Nanobody mutations at the C-terminal site of RsmD

The site on the 16S rRNA (guanine(966)-N(2))-methyltransferase RsmD from Eggerthellaceae poses a mixed chemical problem. Acidic side chains and exposed backbone lie beside a small nonpolar patch, spread over a helix, a strand and several loops. A binder must replace the water around the polar groups while fitting the nonpolar surface. All structures and outcomes here are computed, not measured, and real binding may differ.

Target sequence: MRVISGIYRGRPLKAPKGSGTRPTTDRVKETLMSSLVSAYGSLEGACVLDAFAGSGALGIECLSRGASSAQFFERDKAALEALRANIAALNIPPERARVFRADVMKNPPLFGSVPFDIVFLDPPYAYDAADVLALVQTLAEKGRLSANAVVSYERDASAAIMPYLGKNALDMKIIASKRFGGTVIDLLGFAAD

Starting nanobody (VHH): QVQLVESGGGSVQAGGSLRLSCAASGNVSSIHRMGWFRQGPGKEREGVASIRLSDGKTYYTDSVKGRFTISQDNAKNTIYLQMNSLKPEDTAMYFCAGRVNRVRGRLYPGFYNYWGRGTQVTVSS

Numbering is sequential along each chain, without an antibody scheme. Initially, binder His32 and Arg33 (CDR1) and Arg52 (CDR2) converge on target Asp193, the last residue of the chain shown. CDR3 makes the other contacts and contains every mutated position except 33 and 52. Each mutant is built from and compared with the incumbent, the best design so far.

Mutant 1. For Tyr108→Leu in the binder, the predicted verdict on binding is steady. Leucine rests against target Ala140, Glu141 and Phe190 just as tyrosine does, and binder Arg106 gains a salt bridge to target Asp193. A nonpolar side chain can apparently stand in for the ring here, but brings no net advantage, and tyrosine stays.

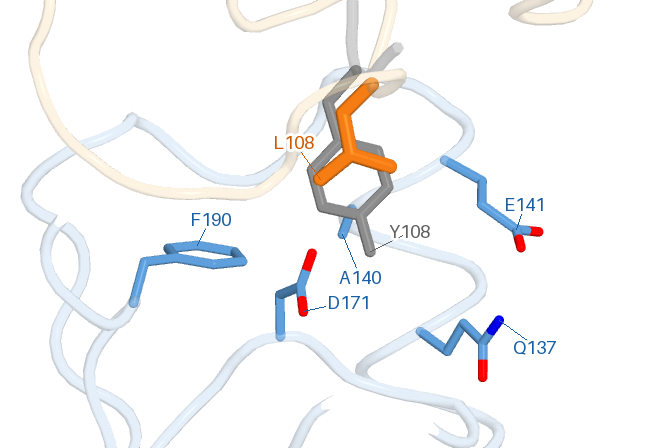
Tyr108→Leu near target Ala140, Glu141 and Phe190, with the old side chain gray, the new one orange and target residues blue. The close-ups each come from a single predicted structure, whose polar contacts are dashed; the text counts only contacts that most of the models share.

Mutant 2. Within the binder, Phe111→Tyr greatly decreases predicted affinity for the target. Phenylalanine lies against target Ser146, Ala147 and Phe190, whereas the mutant cannot be placed reliably on the target. A hydroxyl may be costly on this largely nonpolar patch, although there are no mutant contacts to confirm it. The incumbent stands.

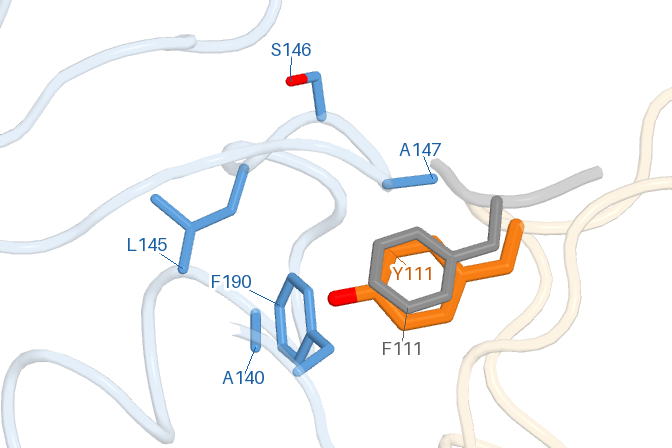
Phe111→Tyr with target Ser146, Ala147 and Phe190.

Mutant 3. In this model, Arg33→Leu, Arg104→Lys and Gly110→Arg together leave the binder much worse at binding. No dependable complex emerges. Leucine cannot form the salt bridge from position 33 to target Asp193, lysine alters a residue nestled against target Asp171, Ala191 and Asp193, and arginine adds bulk where glycine only grazes target Gly143. Any of these could be responsible, and none is kept.

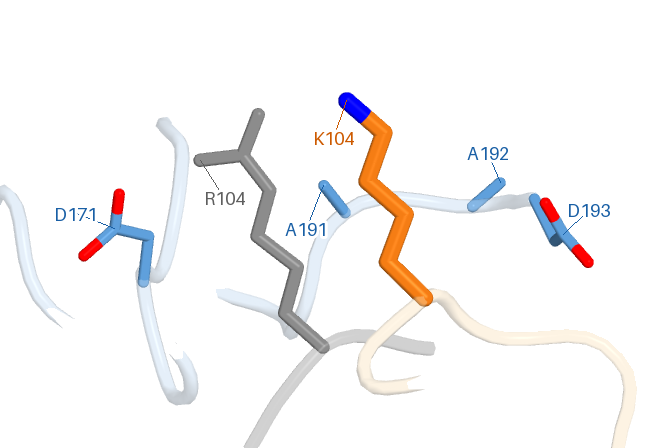
Arg104→Lys with target Asp171, Ala191, Ala192 and Asp193.

Mutant 4. With Asn101→Gln, Gly105→Lys and Tyr108→Arg, predicted binding worsens sharply. The original residues touch target Ala147, hydrogen-bond through the backbone to target Asp171, and cover target Ala140 and Glu141, respectively. The mutant has no trustworthy placement and is dropped. Adding positive charge near acidic residues is evidently not sufficient, though the individual effects cannot be separated.

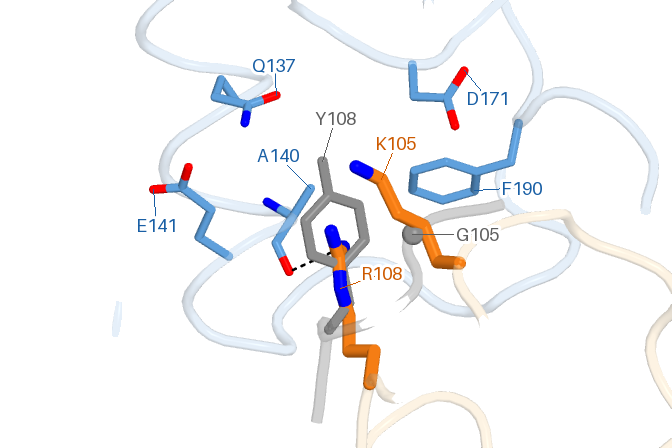
Tyr108→Arg and Gly105→Lys with target Ala140, Glu141, Asp171 and Phe190.

Mutant 5. The Gly105→Asp mutation greatly lowers the binder's expected affinity. The glycine backbone hydrogen-bonds to target Asp171, so an aspartate here would probably bring like charges together. That repulsion remains an inference, because the bound arrangement is uncertain. The starting design remains the incumbent.

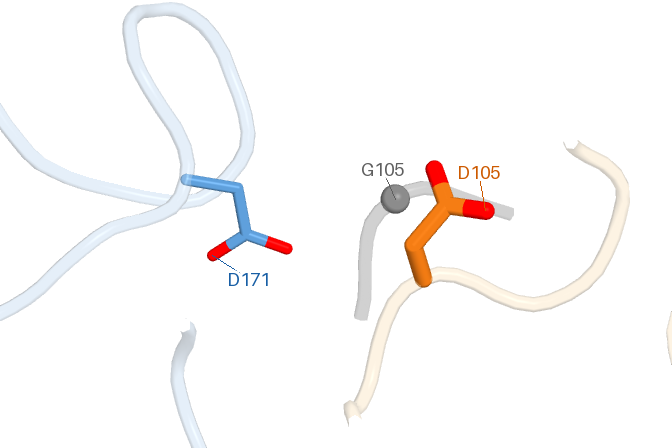
Gly105→Asp with target Asp171.

Mutant 6. In this model, Gly105→Pro appears to leave the binder better at binding the target. The backbone hydrogen bond gives way to packing of the proline ring against target Asp171 and Phe190. Binder Arg104 gains a salt bridge to Asp171 while losing its hydrogen bond to the target Ala192 backbone, and binder Tyr108 leaves Phe190. Proline plausibly adds nonpolar contact and steadies the loop in a useful shape. This mutant becomes the incumbent.

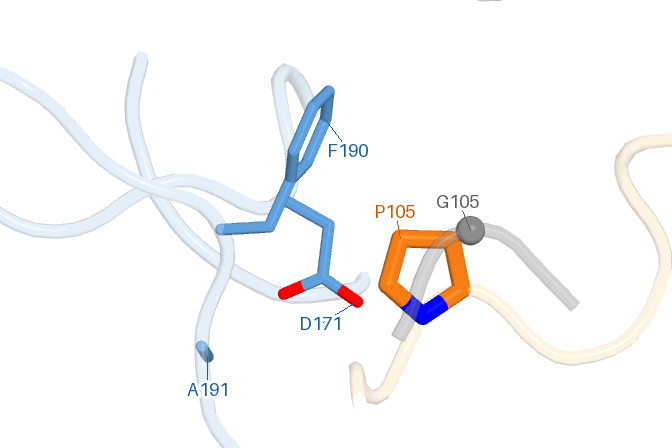
Gly105→Pro with target Asp171, Phe190 and Ala191.

Mutant 7. For Val103→Arg, the computed verdict is weaker binding. Arginine preserves valine's contacts with target Ala147 and Phe190 and adds hydrogen bonds to target Asn148 and the Ala147 backbone. These gains do not explain the decline, but a long, charged side chain may suit this nonpolar spot less well than compact valine, which is retained.

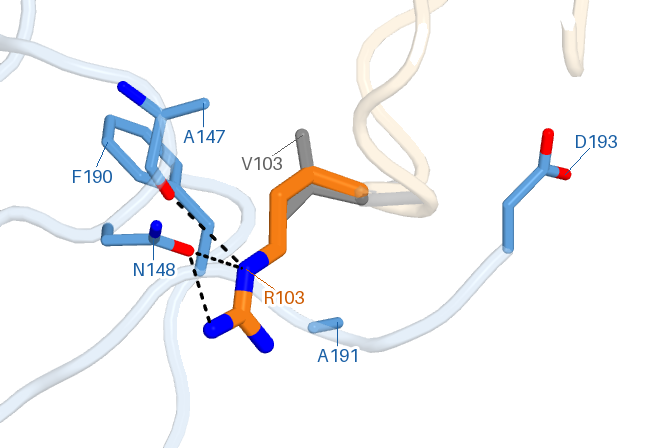
Val103→Arg with target Ala147, Asn148 and Phe190.

Mutant 8. Combining Arg33→Tyr, Asn101→Thr and Phe111→Leu decreases predicted affinity by a large margin. The model finds no convincing bound arrangement. The mutations remove a charge partner for target Asp193, reshape the contact with target Ala147 and take an aromatic ring away from target Phe190. Their shares of the loss are unknown, and the incumbent holds.

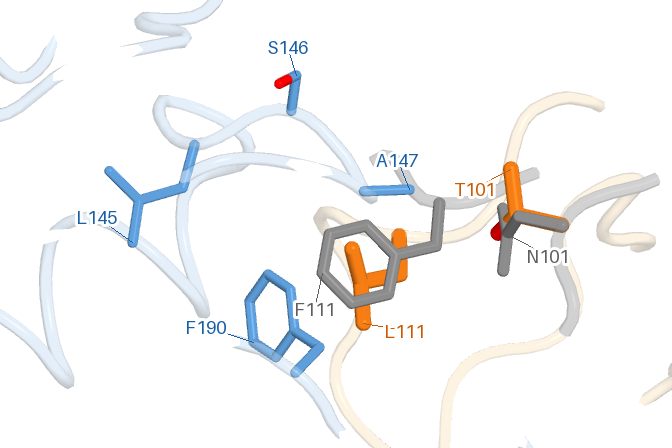
Phe111→Leu and Asn101→Thr with target Ser146, Ala147 and Phe190.

Mutant 9. Arg104→Leu, Pro105→Gly and Arg106→Tyr together appear to make the modelled binder worse at binding. Leucine keeps the backbone hydrogen bond to target Ala191 but cannot form the salt bridge to target Asp171, and glycine gives up proline's packing. Tyrosine gains a hydrogen bond to target Asp193, but binder Arg52 loses its bond to that residue's backbone and binder Arg99 loses a salt bridge to it. The losses seem to outweigh the gain, and the set is discarded.

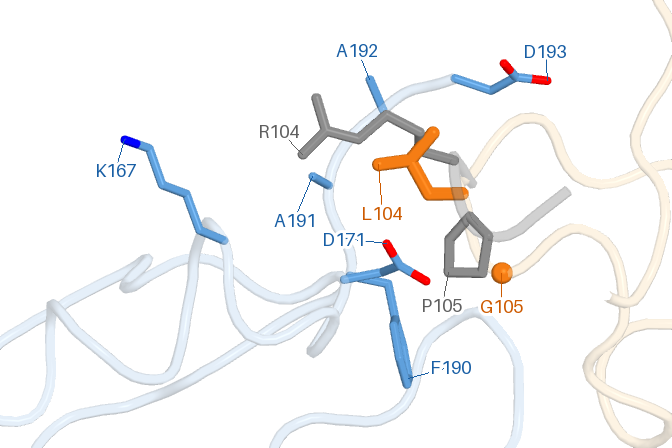
Arg104→Leu and Pro105→Gly with target Asp171, Phe190, Ala191 and Asp193.

Mutant 10. With Val103→Pro, predicted binding is much worsened. Both residues touch target Ala147 and Phe190, so the contacts offer no explanation. Position 103 lies between binder residues that hydrogen-bond to the target backbone, and proline may strain that stretch. Valine stays.

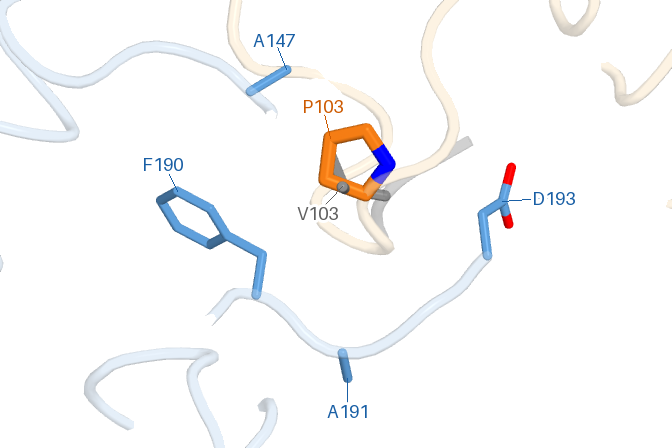
Val103→Pro with target Ala147, Phe190, Ala191 and Asp193.

Mutant 11. Within the binder, Arg102→Lys, Arg104→Met and Gly110→Asn jointly increase predicted affinity. Lysine maintains the backbone hydrogen bond with target Asp193. Methionine loses the salt bridge to target Asp171 but keeps the backbone bond to Ala191 and also touches Ala192. Asparagine, replacing a glycine that makes almost no contact, hydrogen-bonds to the backbone of target Gly143 and Leu145. An amide suits such exposed backbone, although this mutant does not isolate its effect. All three mutations enter the incumbent.

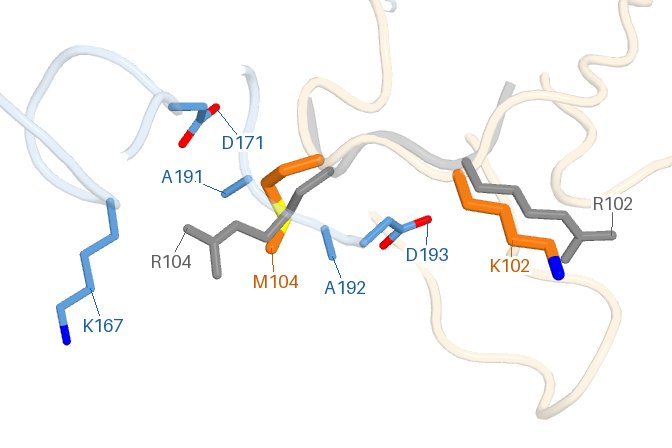
Arg104→Met and Arg102→Lys with target Asp171, Ala191, Ala192 and Asp193.

Mutant 12. In this model, Asn101→Val, Tyr108→Arg and Phe111→Tyr leave the binder far worse at binding. Valine still touches target Ala147, and Tyr111 keeps its packing while adding a hydrogen bond to the target Leu145 backbone. Arg108 retains only target Ala140, losing tyrosine's contact with Glu141 and its hydrogen bond to Gln137. Poorer coverage of this helix may contribute, as may Phe111→Tyr, which is unfavorable alone in mutant 2. None is adopted.

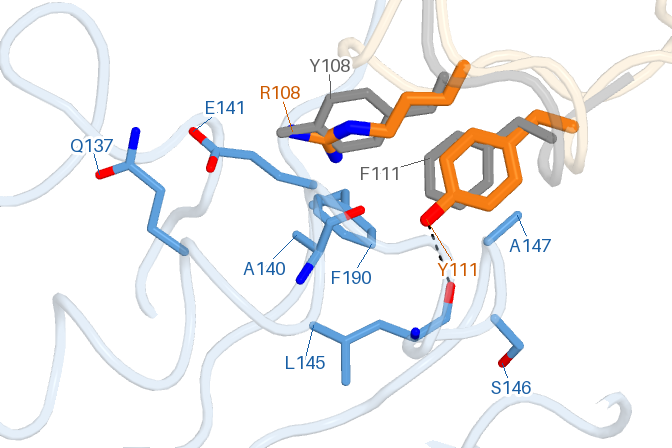
Phe111→Tyr and Tyr108→Arg with target Gln137, Ala140, Glu141, Leu145 and Phe190.

Mutant 13. For Tyr108→Asn, the predicted verdict is a large loss of binding. A hydrogen bond to the target Ala140 backbone replaces both the packing on Ala140 and Glu141 and the bond to Gln137. Binder Asn110 also loses its hydrogen bonds to target Gly143 and Leu145. Given the earlier tolerance of leucine, position 108 seems to need nonpolar bulk, which may also support the neighboring loop residues. Tyrosine is retained.

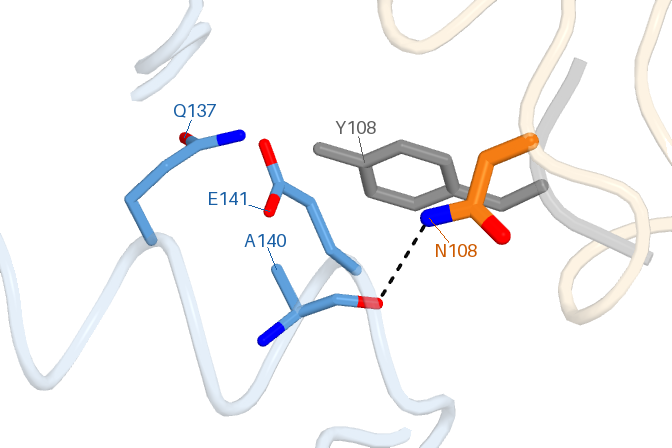
Tyr108→Asn with target Gln137, Ala140 and Glu141.

Mutant 14. Arg33→Phe, Arg52→Lys and Val103→Ile together steeply reduce expected affinity. The complex is no longer modelled with confidence. Both arginines form salt bridges to target Asp193 in the incumbent; phenylalanine has no charge, and lysine offers fewer hydrogen-bond donors. Disruption of this cluster is a plausible cause, but isoleucine also alters the residue facing target Phe190. The incumbent is unchanged.

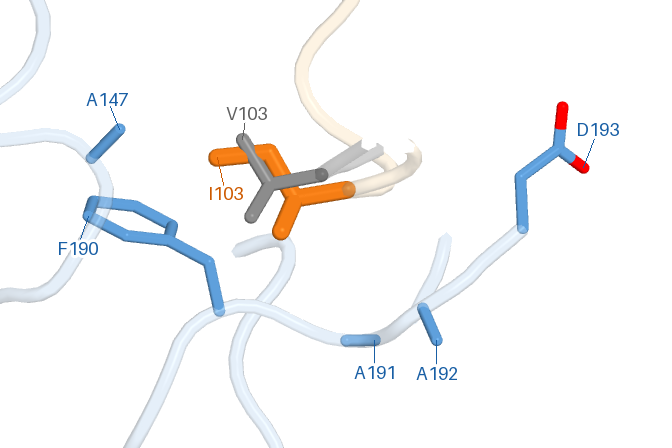
Val103→Ile with target Ala147, Phe190 and Ala191.

Mutant 15. In this model, Met104→Arg appears to leave the binder better at binding. The salt bridge to target Asp171 returns and the backbone bond to Ala191 persists, apparently outweighing a close approach to the like charge of target Lys167. This mutant becomes the incumbent. It differs from mutant 6 only by Lys102 and Asn110, so the gain in mutant 11 is attributable to one or both of those residues.

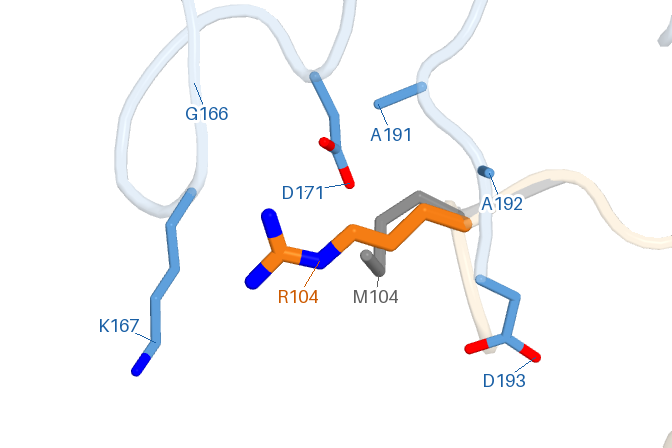
Met104→Arg with target Lys167, Asp171, Ala191 and Asp193.

Mutant 16. With Asn101→Phe, predicted binding worsens. The larger ring finds no partner beyond target Ala147, which asparagine already touches, and binder Arg104 loses its packing against target Asp193. The extra bulk may shift the loop without adding useful contact. Asparagine stays.

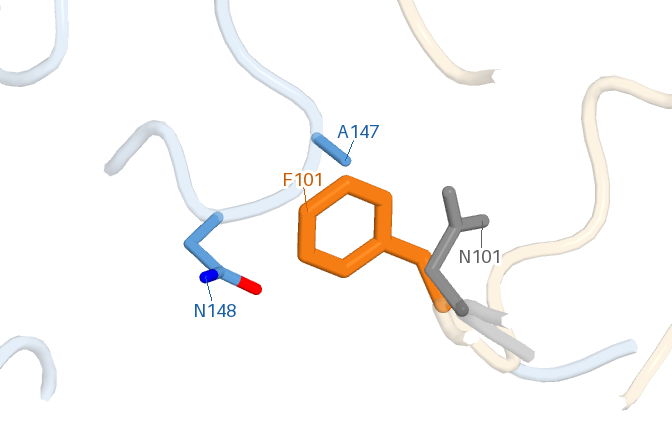
Asn101→Phe with target Ala147 and Asn148.

Mutant 17. The Arg104→Gln mutation decreases the binder's computed affinity. Glutamine keeps the backbone bond to target Ala191 and avoids the like charge of Lys167, but forfeits the salt bridge to Asp171 and contact with Asp193. As with methionine, a neutral side chain seems to serve less well here, and arginine is kept.

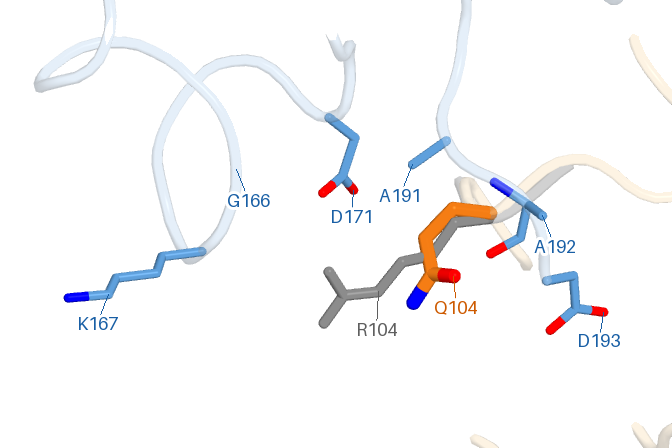
Arg104→Gln with target Lys167, Asp171, Ala191 and Asp193.

Mutant 18. In this model, Val103→Ile leaves the binder worse at binding. Isoleucine touches target Ala147 as well as Phe190, whereas valine now touches only Phe190. Binder Arg104 gains a hydrogen bond to the target Ala192 backbone and moves clear of Lys167, but binder Asn110 loses its bond to target Gly143. These mixed changes give no clear cause, though even a small enlargement may disturb the loop's fit. The incumbent stands.

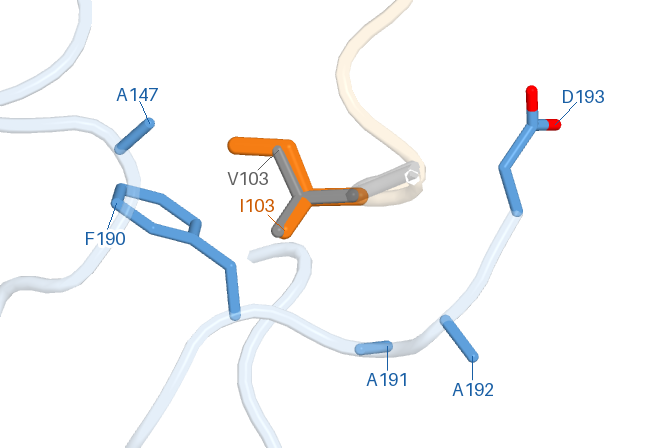
Val103→Ile with target Ala147, Phe190 and Ala192.

The best design overall is mutant 15, which carries Arg102→Lys, Gly105→Pro and Gly110→Asn. It is predicted to bind far better than the starting nanobody, and its interface is modelled with confidence.

Final nanobody: QVQLVESGGGSVQAGGSLRLSCAASGNVSSIHRMGWFRQGPGKEREGVASIRLSDGKTYYTDSVKGRFTISQDNAKNTIYLQMNSLKPEDTAMYFCAGRVNKVRPRLYPNFYNYWGRGTQVTVSS

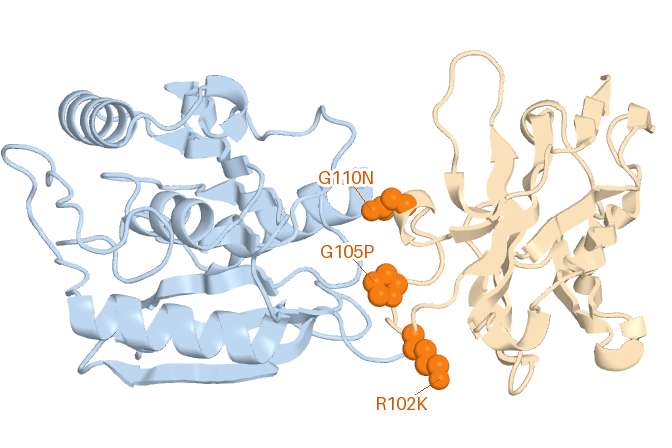
The final complex, with the target pale blue, the binder pale orange and side chains that differ from the start shown as orange spheres.

The predictions favor a binder that surrounds target Asp193 with His32, Arg33, Arg52 and Arg99, although the evidence from mutating this cluster comes only from combined changes. Binder positions 102 and 104 hydrogen-bond to the target backbone, and 104 does best as an arginine paired with target Asp171. Around target Phe190, the preferred residues are compact valine at 103, proline at 105 and phenylalanine at 111. Position 108 favors tyrosine or comparable nonpolar bulk against the target helix, while asparagine at 110, introduced together with Lys102, suits the exposed backbone of target Gly143 and Leu145. The predictions argue against an acid at 105, a neutral residue at 104, a small polar residue at 108, a hydroxyl on the ring at 111, proline at 103, and added bulk at 101 or 103, even where the change brings new contacts.